Student: The target is a bacterial 4a-hydroxytetrahydrobiopterin dehydratase.

Target sequence: MEAMGSDGNAKIREWTLEGGHLVRTEEFTDFRAAMLWVNRVANLAEQRNHHPDIDIRWNRVTLKLMTHETGGLTERDWSWIQAAETQLVIDDR

Starting antibody Fv, with heavy (HC) and light (LC) chains each numbered sequentially: VH: QVQLVQSGAEVKKPGSSVKVSCKASGGNFRYHTFSWVRQAPGQGLEWMGGIIRIFGVTNYAQKFQGRVTITADESSAYMELSSLRSEDTAVYYCATYDIESPTLALTYWGQGTLVTVSS VL: DIQMTQSPSTLSASVGDRVTITCRASQNIDDFLAWYQQKPGKAPNLLIYKASNLQTGVPSRFSGSGSGTEFTLTISSLQPDDLATYYCQQLGYRKTFGQGTKVEVK

The two are predicted to dock like this:
Amino acid sequence: MEAMGSDGNAKIREWTLEGGHLVRTEEFTDFRAAMLWVNRVANLAEQRNHHPDIDIRWNRVTLKLMTHETGGLTERDWSWIQAAETQLVIDDR
Amino acid sequence: QVQLVQSGAEVKKPGSSVKVSCKASGGNFRYHTFSWVRQAPGQGLEWMGGIIRIFGVTNYAQKFQGRVTITADESSAYMELSSLRSEDTAVYYCATYDIESPTLALTYWGQGTLVTVSS
Amino acid sequence: DIQMTQSPSTLSASVGDRVTITCRASQNIDDFLAWYQQKPGKAPNLLIYKASNLQTGVPSRFSGSGSGTEFTLTISSLQPDDLATYYCQQLGYRKTFGQGTKVEVK
Repeated sequence: MEAMGSDGNAKIREWTLEGGHLVRTEEFTDFRAAMLWVNRVANLAEQRNHHPDIDIRWNRVTLKLMTHETGGLTERDWSWIQAAETQLVIDDR
Repeated sequence: QVQLVQSGAEVKKPGSSVKVSCKASGGNFRYHTFSWVRQAPGQGLEWMGGIIRIFGVTNYAQKFQGRVTITADESSAYMELSSLRSEDTAVYYCATYDIESPTLALTYWGQGTLVTVSS
Repeated sequence: DIQMTQSPSTLSASVGDRVTITCRASQNIDDFLAWYQQKPGKAPNLLIYKASNLQTGVPSRFSGSGSGTEFTLTISSLQPDDLATYYCQQLGYRKTFGQGTKVEVK
């Protein structure tokens, strides 16, 4: 049971507001670790039919999330971040 | 328990402004949204706008853009409506939810504030 | 903006009846829909969130279903305490309410 799940989750405090987007940046040991995480991001985005912008710079990944249909932040973004809390856990970096 | 207590009823003249307050207690409201919803006599609910407390970001219904201003501090939200008309006579509710809660819907409601606009 | 259309506008039923209220969105809202109950003279009260999840403290005779554009609130066995107006609200965009359904108990 992962209800209270993993420490270091993608909680709201791990996201900053930048240009109307929720922004989260993670740095990994190497490119392979980064890409493994990116594929998990992709799976979540497909499951929820809600897709962040994903920027990959070697071992650094930046996610930018918003609700494009409104040009702002909505319950879709909060629901996504809540799901990320368990599905995008970073155990090792 | 989370409680929202709103300021008292007001009588206003056309063309003036009103500011309604909503005091939240019984919880941590850092990650809450605060919405304002009004209801004219005999009519349905109408969402006016809201604020995301932690970011200070507002979103307004198109109908009220330019006339409504929503603000918040640590435990209160405020709604100011300007250029009042008689059709703005309504009960104004504040309502909130925690963006970290799976319940992403207006969970807690204030008691309502009657604003009457008459000449 | 997304338009939310409820039907019926008014409904009269007897205690024990199964009551169904429908809410239709003008475009896909996935499952970002809530149902509220409002009794005369009181603030609305949340019943259902995310289309089908029962809010804590709400009697189990209430249930919600649907996704996309068509949603249903069901009261399996109407009670006198269910005299109220019911509203759907779409979430995930700018939040709009349906026009309401007034339920009268015979």

Tutor: Every structure and every effect on binding described here comes from computation, not measurement.

Student: The first design has HC P102S, LC I29D and LC F32N. The proline grazes target Q82, the isoleucine grazes target R76, and the phenylalanine lies against target E75, R76 and S79. What happens?

Tutor: It is predicted to destabilize the complex greatly. The antibody shifts, HC S102 stays marginal, LC D29 makes no lasting contact, and LC N32 only brushes R76. Losing the ring that covers this target helix is a plausible cause.

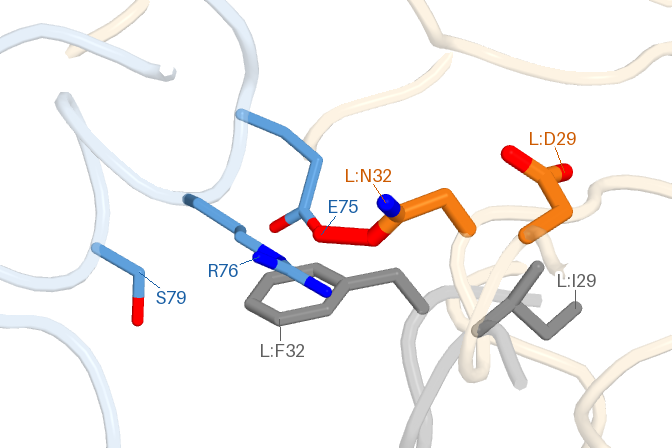
LC F32N and LC I29D with target E75, R76 and S79, showing old side chains in gray, new ones in orange and target residues in blue. Here and below, any dashes link polar atoms that lie close in one sampled model; some don't hold up in repeat predictions, and the text doesn't count them.

Student: What about HC T33V with LC Q55H? Neither original residue has a steady contact with the target.

Tutor: The pair is computed to be favorable, and this becomes the parent sequence. LC H55 stays off the target, while HC V33 just reaches target W78. HC Y97 gains a hydrogen bond to W78, and HC F55 meets target L73. Trading a hydroxyl for a methyl may suit this nonpolar patch.

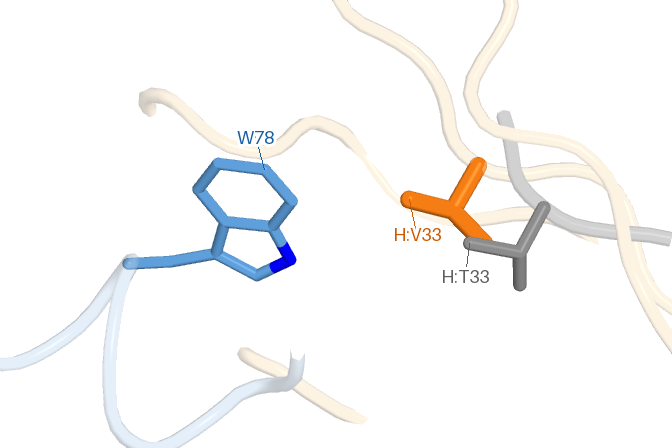
HC T33V beside target W78.

Student: Next come HC F55S, LC I29Y and LC L91F. The phenylalanine covers target L17, L22 and L73, the isoleucine skims R76, and the leucine rests on E75.

Tutor: By the model, this design is more likely to bind, so all three mutations carry forward. HC S55 only grazes L17, and LC Y29 has no steady partner. However, LC F91 keeps the E75 contact, LC K95 now packs there too, and HC I54 reaches target A10. These gains may outweigh the lost ring, though no single mutation can take the credit.

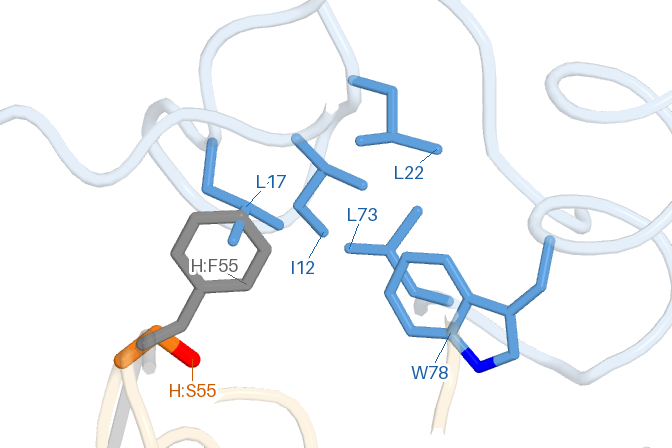
HC F55S with target L17, L22 and L73.

Student: And HC Y97R with HC L104W? The tyrosine packs against and hydrogen-bonds to target E75 and W78, and the leucine sits on E75, W78 and S79.

Tutor: That is computed to be strongly unfavorable. No reliable pose emerges, so the new contacts are unknown. Arginine may be a poor substitute for the ring, and tryptophan may be too bulky against the helix.

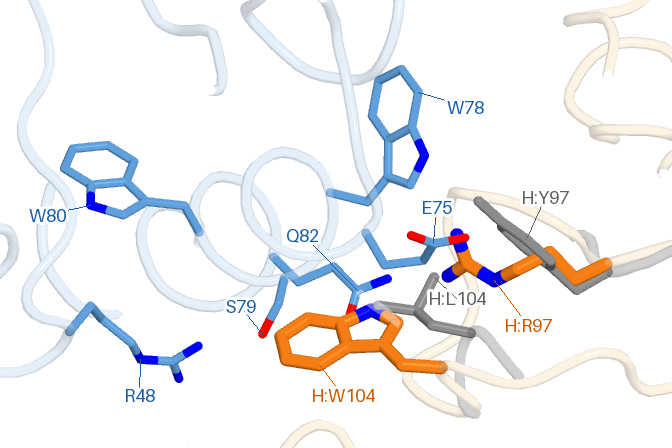
HC L104W and HC Y97R laid onto the parent pose, with target E75, W78 and S79.

Student: How about HC I52S, HC L104I and LC F91N? The isoleucine contacts target L73 and W78, the leucine sits on the helix, and the phenylalanine leans on target E75.

Tutor: The model makes binding far less likely and cannot place the antibody with confidence. Two hydrophobic side chains become small and polar while a third branches differently, which probably erodes the packing around E75 and W78.

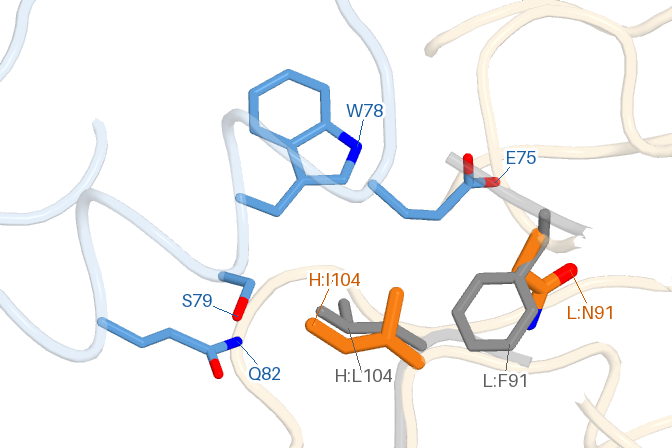
HC L104I and LC F91N superposed on the parent pose, near target E75, W78 and S79.

Student: Suppose HC L104F comes with LC H55K. The leucine touches target E75, W78 and S79, and the histidine has no regular partner.

Tutor: A large destabilization is predicted. LC K55 remains out of contact. HC F104 keeps the leucine's partners and adds target Q82, but HC Y97 loses both its packing and its hydrogen bond with W78. The bigger side chain seems to gain contact at its neighbor's expense.

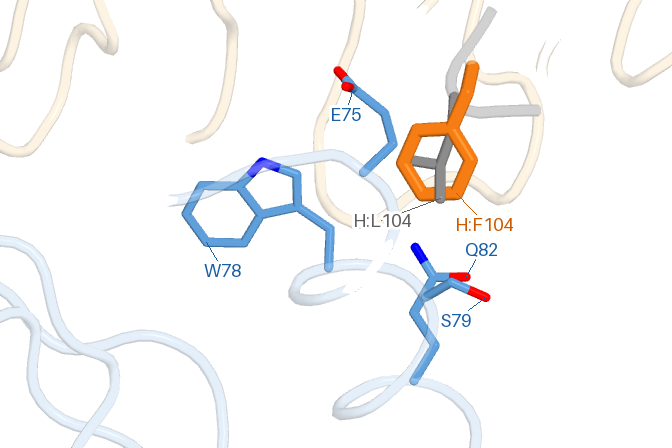
HC L104F against target E75, W78, S79 and Q82.

Student: What of HC Y31Q and HC I99V? The tyrosine rests on target I12 and hydrogen-bonds to the K11 backbone. The isoleucine touches target I12 and W78, and its backbone bonds to Q82.

Tutor: They are computed to be highly unfavorable, with no dependable pose to inspect. Both reduce nonpolar surface, so poorer coverage of I12 is a reasonable guess.

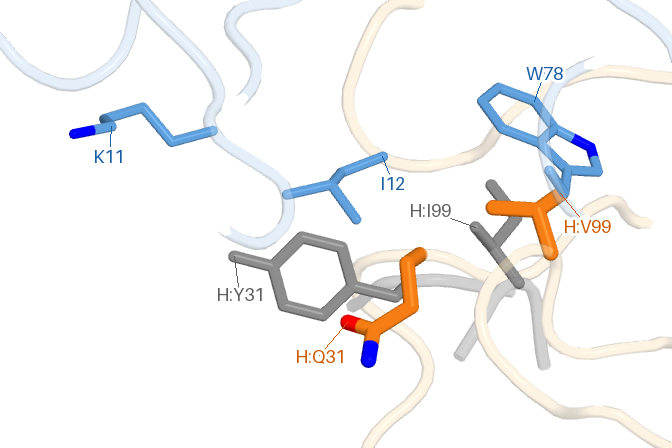
HC I99V and HC Y31Q placed on the parent pose, with target K11, I12 and W78.

Student: Then HC I52T with LC F32Y? The isoleucine lies on target L73 and W78, and the phenylalanine on target E75, R76 and S79.

Tutor: This design is much less likely to bind, by the model. HC T52 keeps only a faint touch on W78, and LC Y32 holds R76 and S79 but loses E75. Both swaps look conservative, yet each brings a hydroxyl to a position that may prefer a nonpolar group.

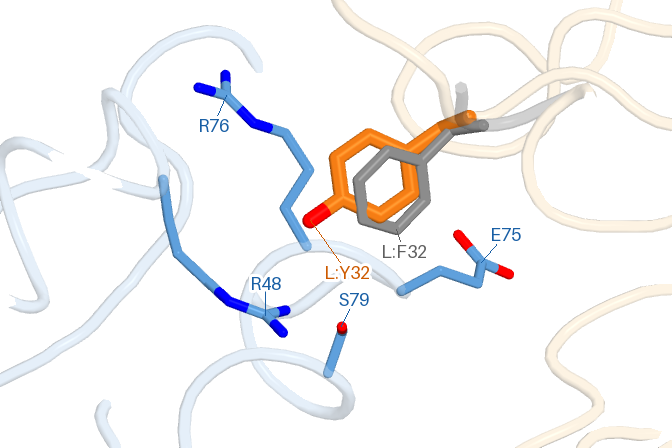
LC F32Y with target R48, E75, R76 and S79.

Student: Consider HC Y31E and HC Y97N. The first tyrosine engages target K11 and I12, and the second target E75 and W78.

Tutor: Together they are predicted to destabilize the complex severely, and the pose is uncertain. Smaller polar residues probably cannot replace tyrosine's combination of packing and hydrogen bonding.

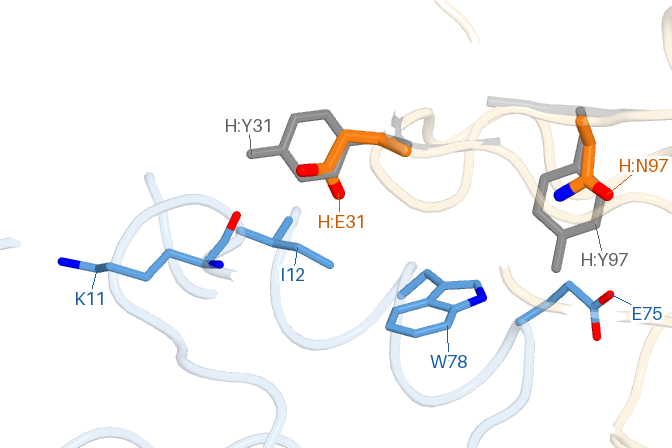
HC Y31E and HC Y97N overlaid on the parent pose, with target K11, I12, E75 and W78.

Student: What about HC S55F with HC E100L? The serine grazes target L17, and the glutamate's backbone hydrogen-bonds to target R13.

Tutor: The pair is predicted to stabilize the complex and joins the parent sequence. In a shifted pose, HC F55 spans target A10, I12, L17 and L22, HC L100 lies along R13, and HC I54 gains I12, although HC Y31 loses its bond to K11. Broader hydrophobic burial is the likely benefit. The earlier gain with serine may therefore have come from the accompanying LC mutations.

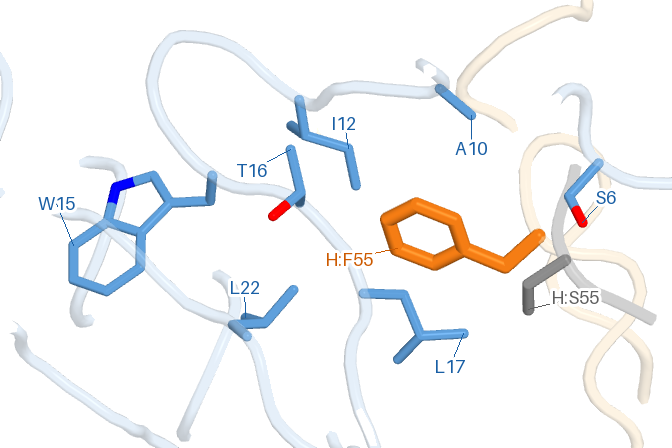
HC S55F with target A10, I12, L17 and L22.

Student: Now HC F55Q and HC P102E. The ring covers that hydrophobic patch, and the proline just reaches target Q82.

Tutor: The computed effect is very unfavorable. The antibody moves, HC Q55 retains only target L17, HC I52 leaves target L73, and HC I54 leaves target I12. A polar amide probably covers the patch poorly, though replacing proline could also loosen its loop.

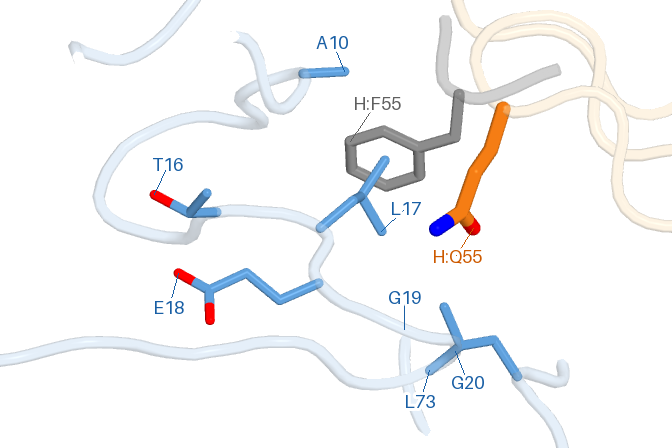
HC F55Q near target A10, L17 and L73.

Student: And HC F55P with LC G92M? The ring sits on the same patch, while the glycine's backbone hydrogen-bonds to target T74 and E75.

Tutor: Binding becomes far less likely in the model. The pose changes, with HC P55 scarcely reaching target L17. LC M92 rests on target R76 but lacks the glycine's backbone bonds. Two separate anchors appear to be lost at once.

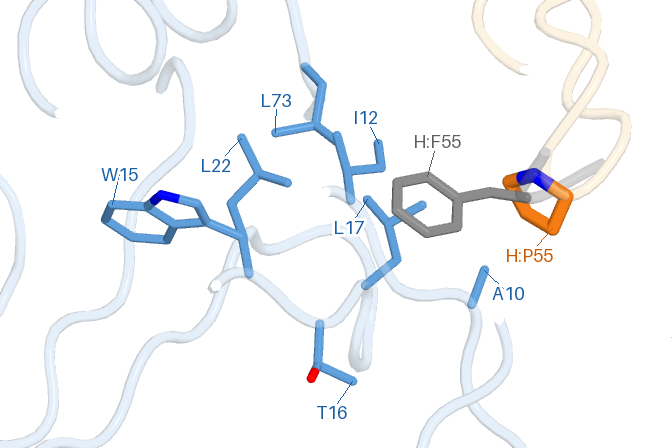
HC F55P with target A10, I12, L17 and L22.

Student: How do LC F91N and LC Y93W fare? The phenylalanine contacts target E75. The tyrosine lies against target E69 and R76, hydrogen-bonding to the latter.

Tutor: They are computed to be unfavorable. LC N91 hardly meets E75, and LC G92 loses its backbone bond to that residue. LC W93 gives up R76 but packs against target E69 and T70 and bonds to the E69 backbone. Those gains apparently fall short of the losses at E75 and R76.

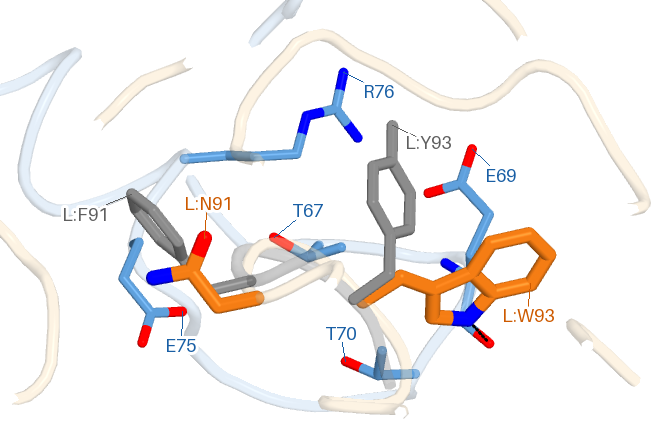
LC Y93W and LC F91N with target E69, T70, E75 and R76.

Student: Take HC F55P, HC L100I and HC P102E. The old residues cover the target's L17 patch, lie along R13 and graze Q82, respectively.

Tutor: The prediction is a strongly destabilized complex. The antibody shifts, HC P55 keeps just L17, and HC I100 and HC E102 make only glancing contacts. As in the other design with HC P55, HC I52, HC I54 and HC Y97 each lose an interaction, which casts suspicion on the shared mutation.

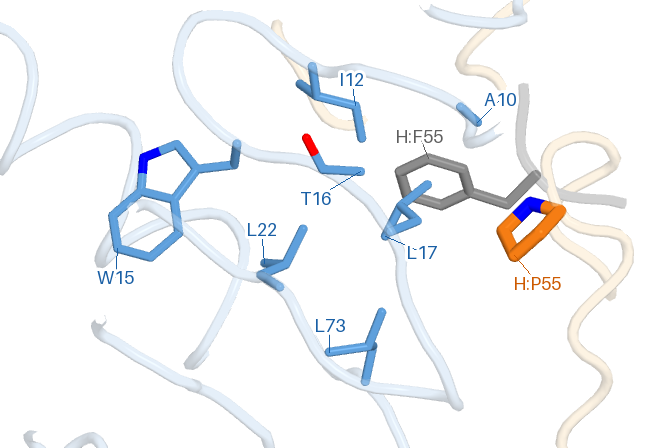
HC F55P alongside target I12, L17, L22 and L73.

Student: What about HC Y97T, HC L100Y and LC F32Y? The tyrosine holds target E75 and W78, the leucine R13, and the phenylalanine E75, R76 and S79.

Tutor: By the model, this design is much less likely to bind. HC Y100 packs against target I12 and R13 and bonds to the R13 backbone, and LC Y32 keeps all three partners this time. But HC T97 has no lasting contact, and LC G92 loses its bond to E75. The missing HC Y97 is the likeliest cause.

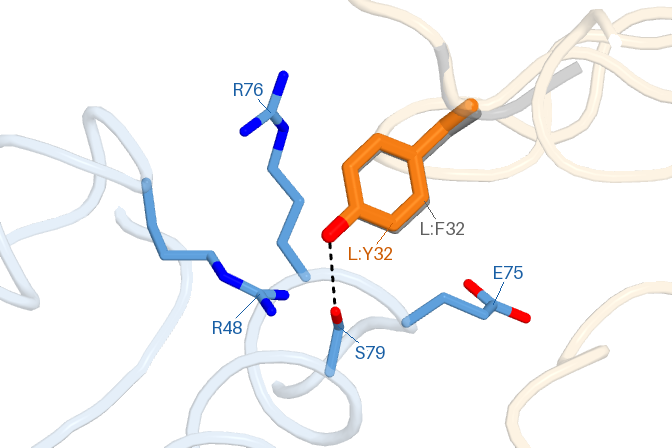
LC F32Y beside target E75, R76 and S79.

Student: And HC I52Y with HC R53K? The isoleucine sits on target L73 and W78, and the arginine brushes target M4.

Tutor: That combination is computed to be markedly unfavorable. HC Y52 keeps both partners and adds a hydrogen bond to the L73 backbone, while HC K53 falls out of contact. HC Y97 loses its hold on W78, as it does with HC L104F, suggesting that extra bulk again disturbs the fit there.

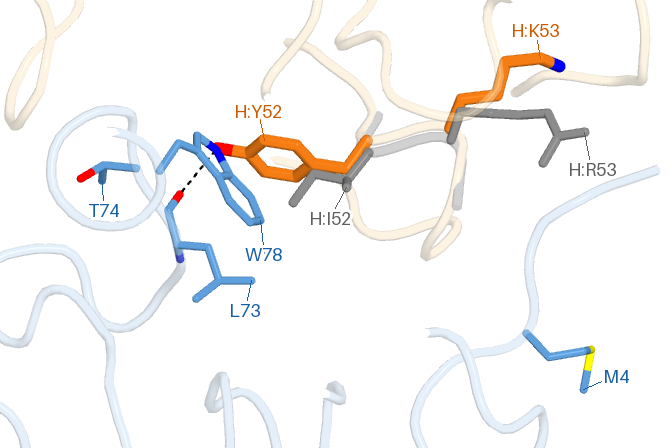
HC I52Y and HC R53K with target M4, L73 and W78.

Student: What happens with HC S101G, LC D30S and LC F91R? The serine's backbone bonds to target Q82, the aspartate forms a salt bridge with target R76, and the phenylalanine leans on target E75.

Tutor: Predicted stability is essentially unchanged, and the parent sequence stays. HC G101 keeps the backbone bond, which needs no side chain. LC S30 loses the salt bridge and LC Y93 lets go of R76, but LC R91 both packs against E75 and pairs with its charge. The gains and losses may roughly cancel.

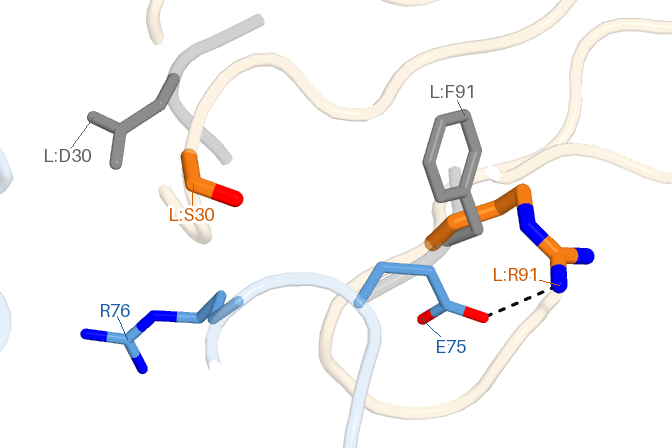
LC F91R and LC D30S with target E75 and R76.

Student: Which design comes out best overall?

Tutor: The one carrying HC T33V, HC E100L, LC I29Y, LC Q55H and LC L91F, with HC F55 restored. The model finds it far more likely to bind than the starting antibody, and its predicted interface is confident.

Its sequence: VH: QVQLVQSGAEVKKPGSSVKVSCKASGGNFRYHVFSWVRQAPGQGLEWMGGIIRIFGVTNYAQKFQGRVTITADESSAYMELSSLRSEDTAVYYCATYDILSPTLALTYWGQGTLVTVSS VL: DIQMTQSPSTLSASVGDRVTITCRASQNYDDFLAWYQQKPGKAPNLLIYKASNLHTGVPSRFSGSGSGTEFTLTISSLQPDDLATYYCQQFGYRKTFGQGTKVEVK

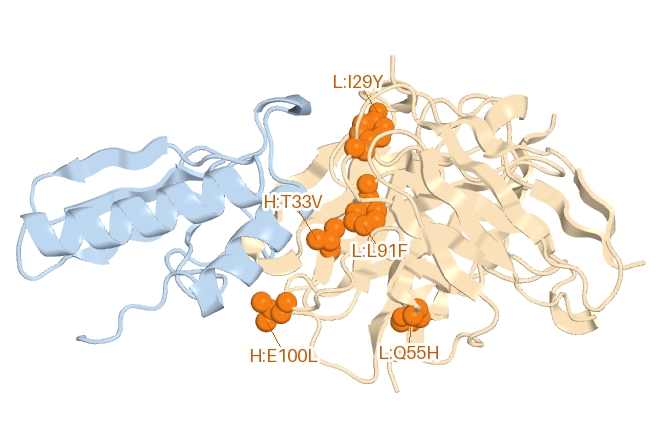
The whole final complex, with the target pale blue, the antibody pale orange and side chains that differ from the start as orange spheres.

Student: So what does this target want from a binder?

Tutor: The mutations come in groups, so preferences at single positions are inferences. The predictions favor a close fit around target E75 and W78: tyrosine at HC 97 for packing and hydrogen bonds, surrounded by the medium aliphatic side chains of HC I52, HC I99 and HC L104.

They also favor nonpolar cover across target A10, I12, L17 and L22, supplied by HC Y31, HC I54 and HC F55, with HC L100 along R13. On the other chain, LC F32 covers the target helix, LC G92 bonds through its backbone, LC D30 and LC Y93 hold target R76, and LC K95 pairs with E75. LC 91 seems to need enough length to pack against E75, whether from phenylalanine, leucine or arginine.

The predictions argue against replacing HC Y97, crowding it with aromatics at HC 52 or HC 104, or putting small polar residues into the packing around E75 and W78. In these designs, an extra contact elsewhere does not make up for disturbing that core.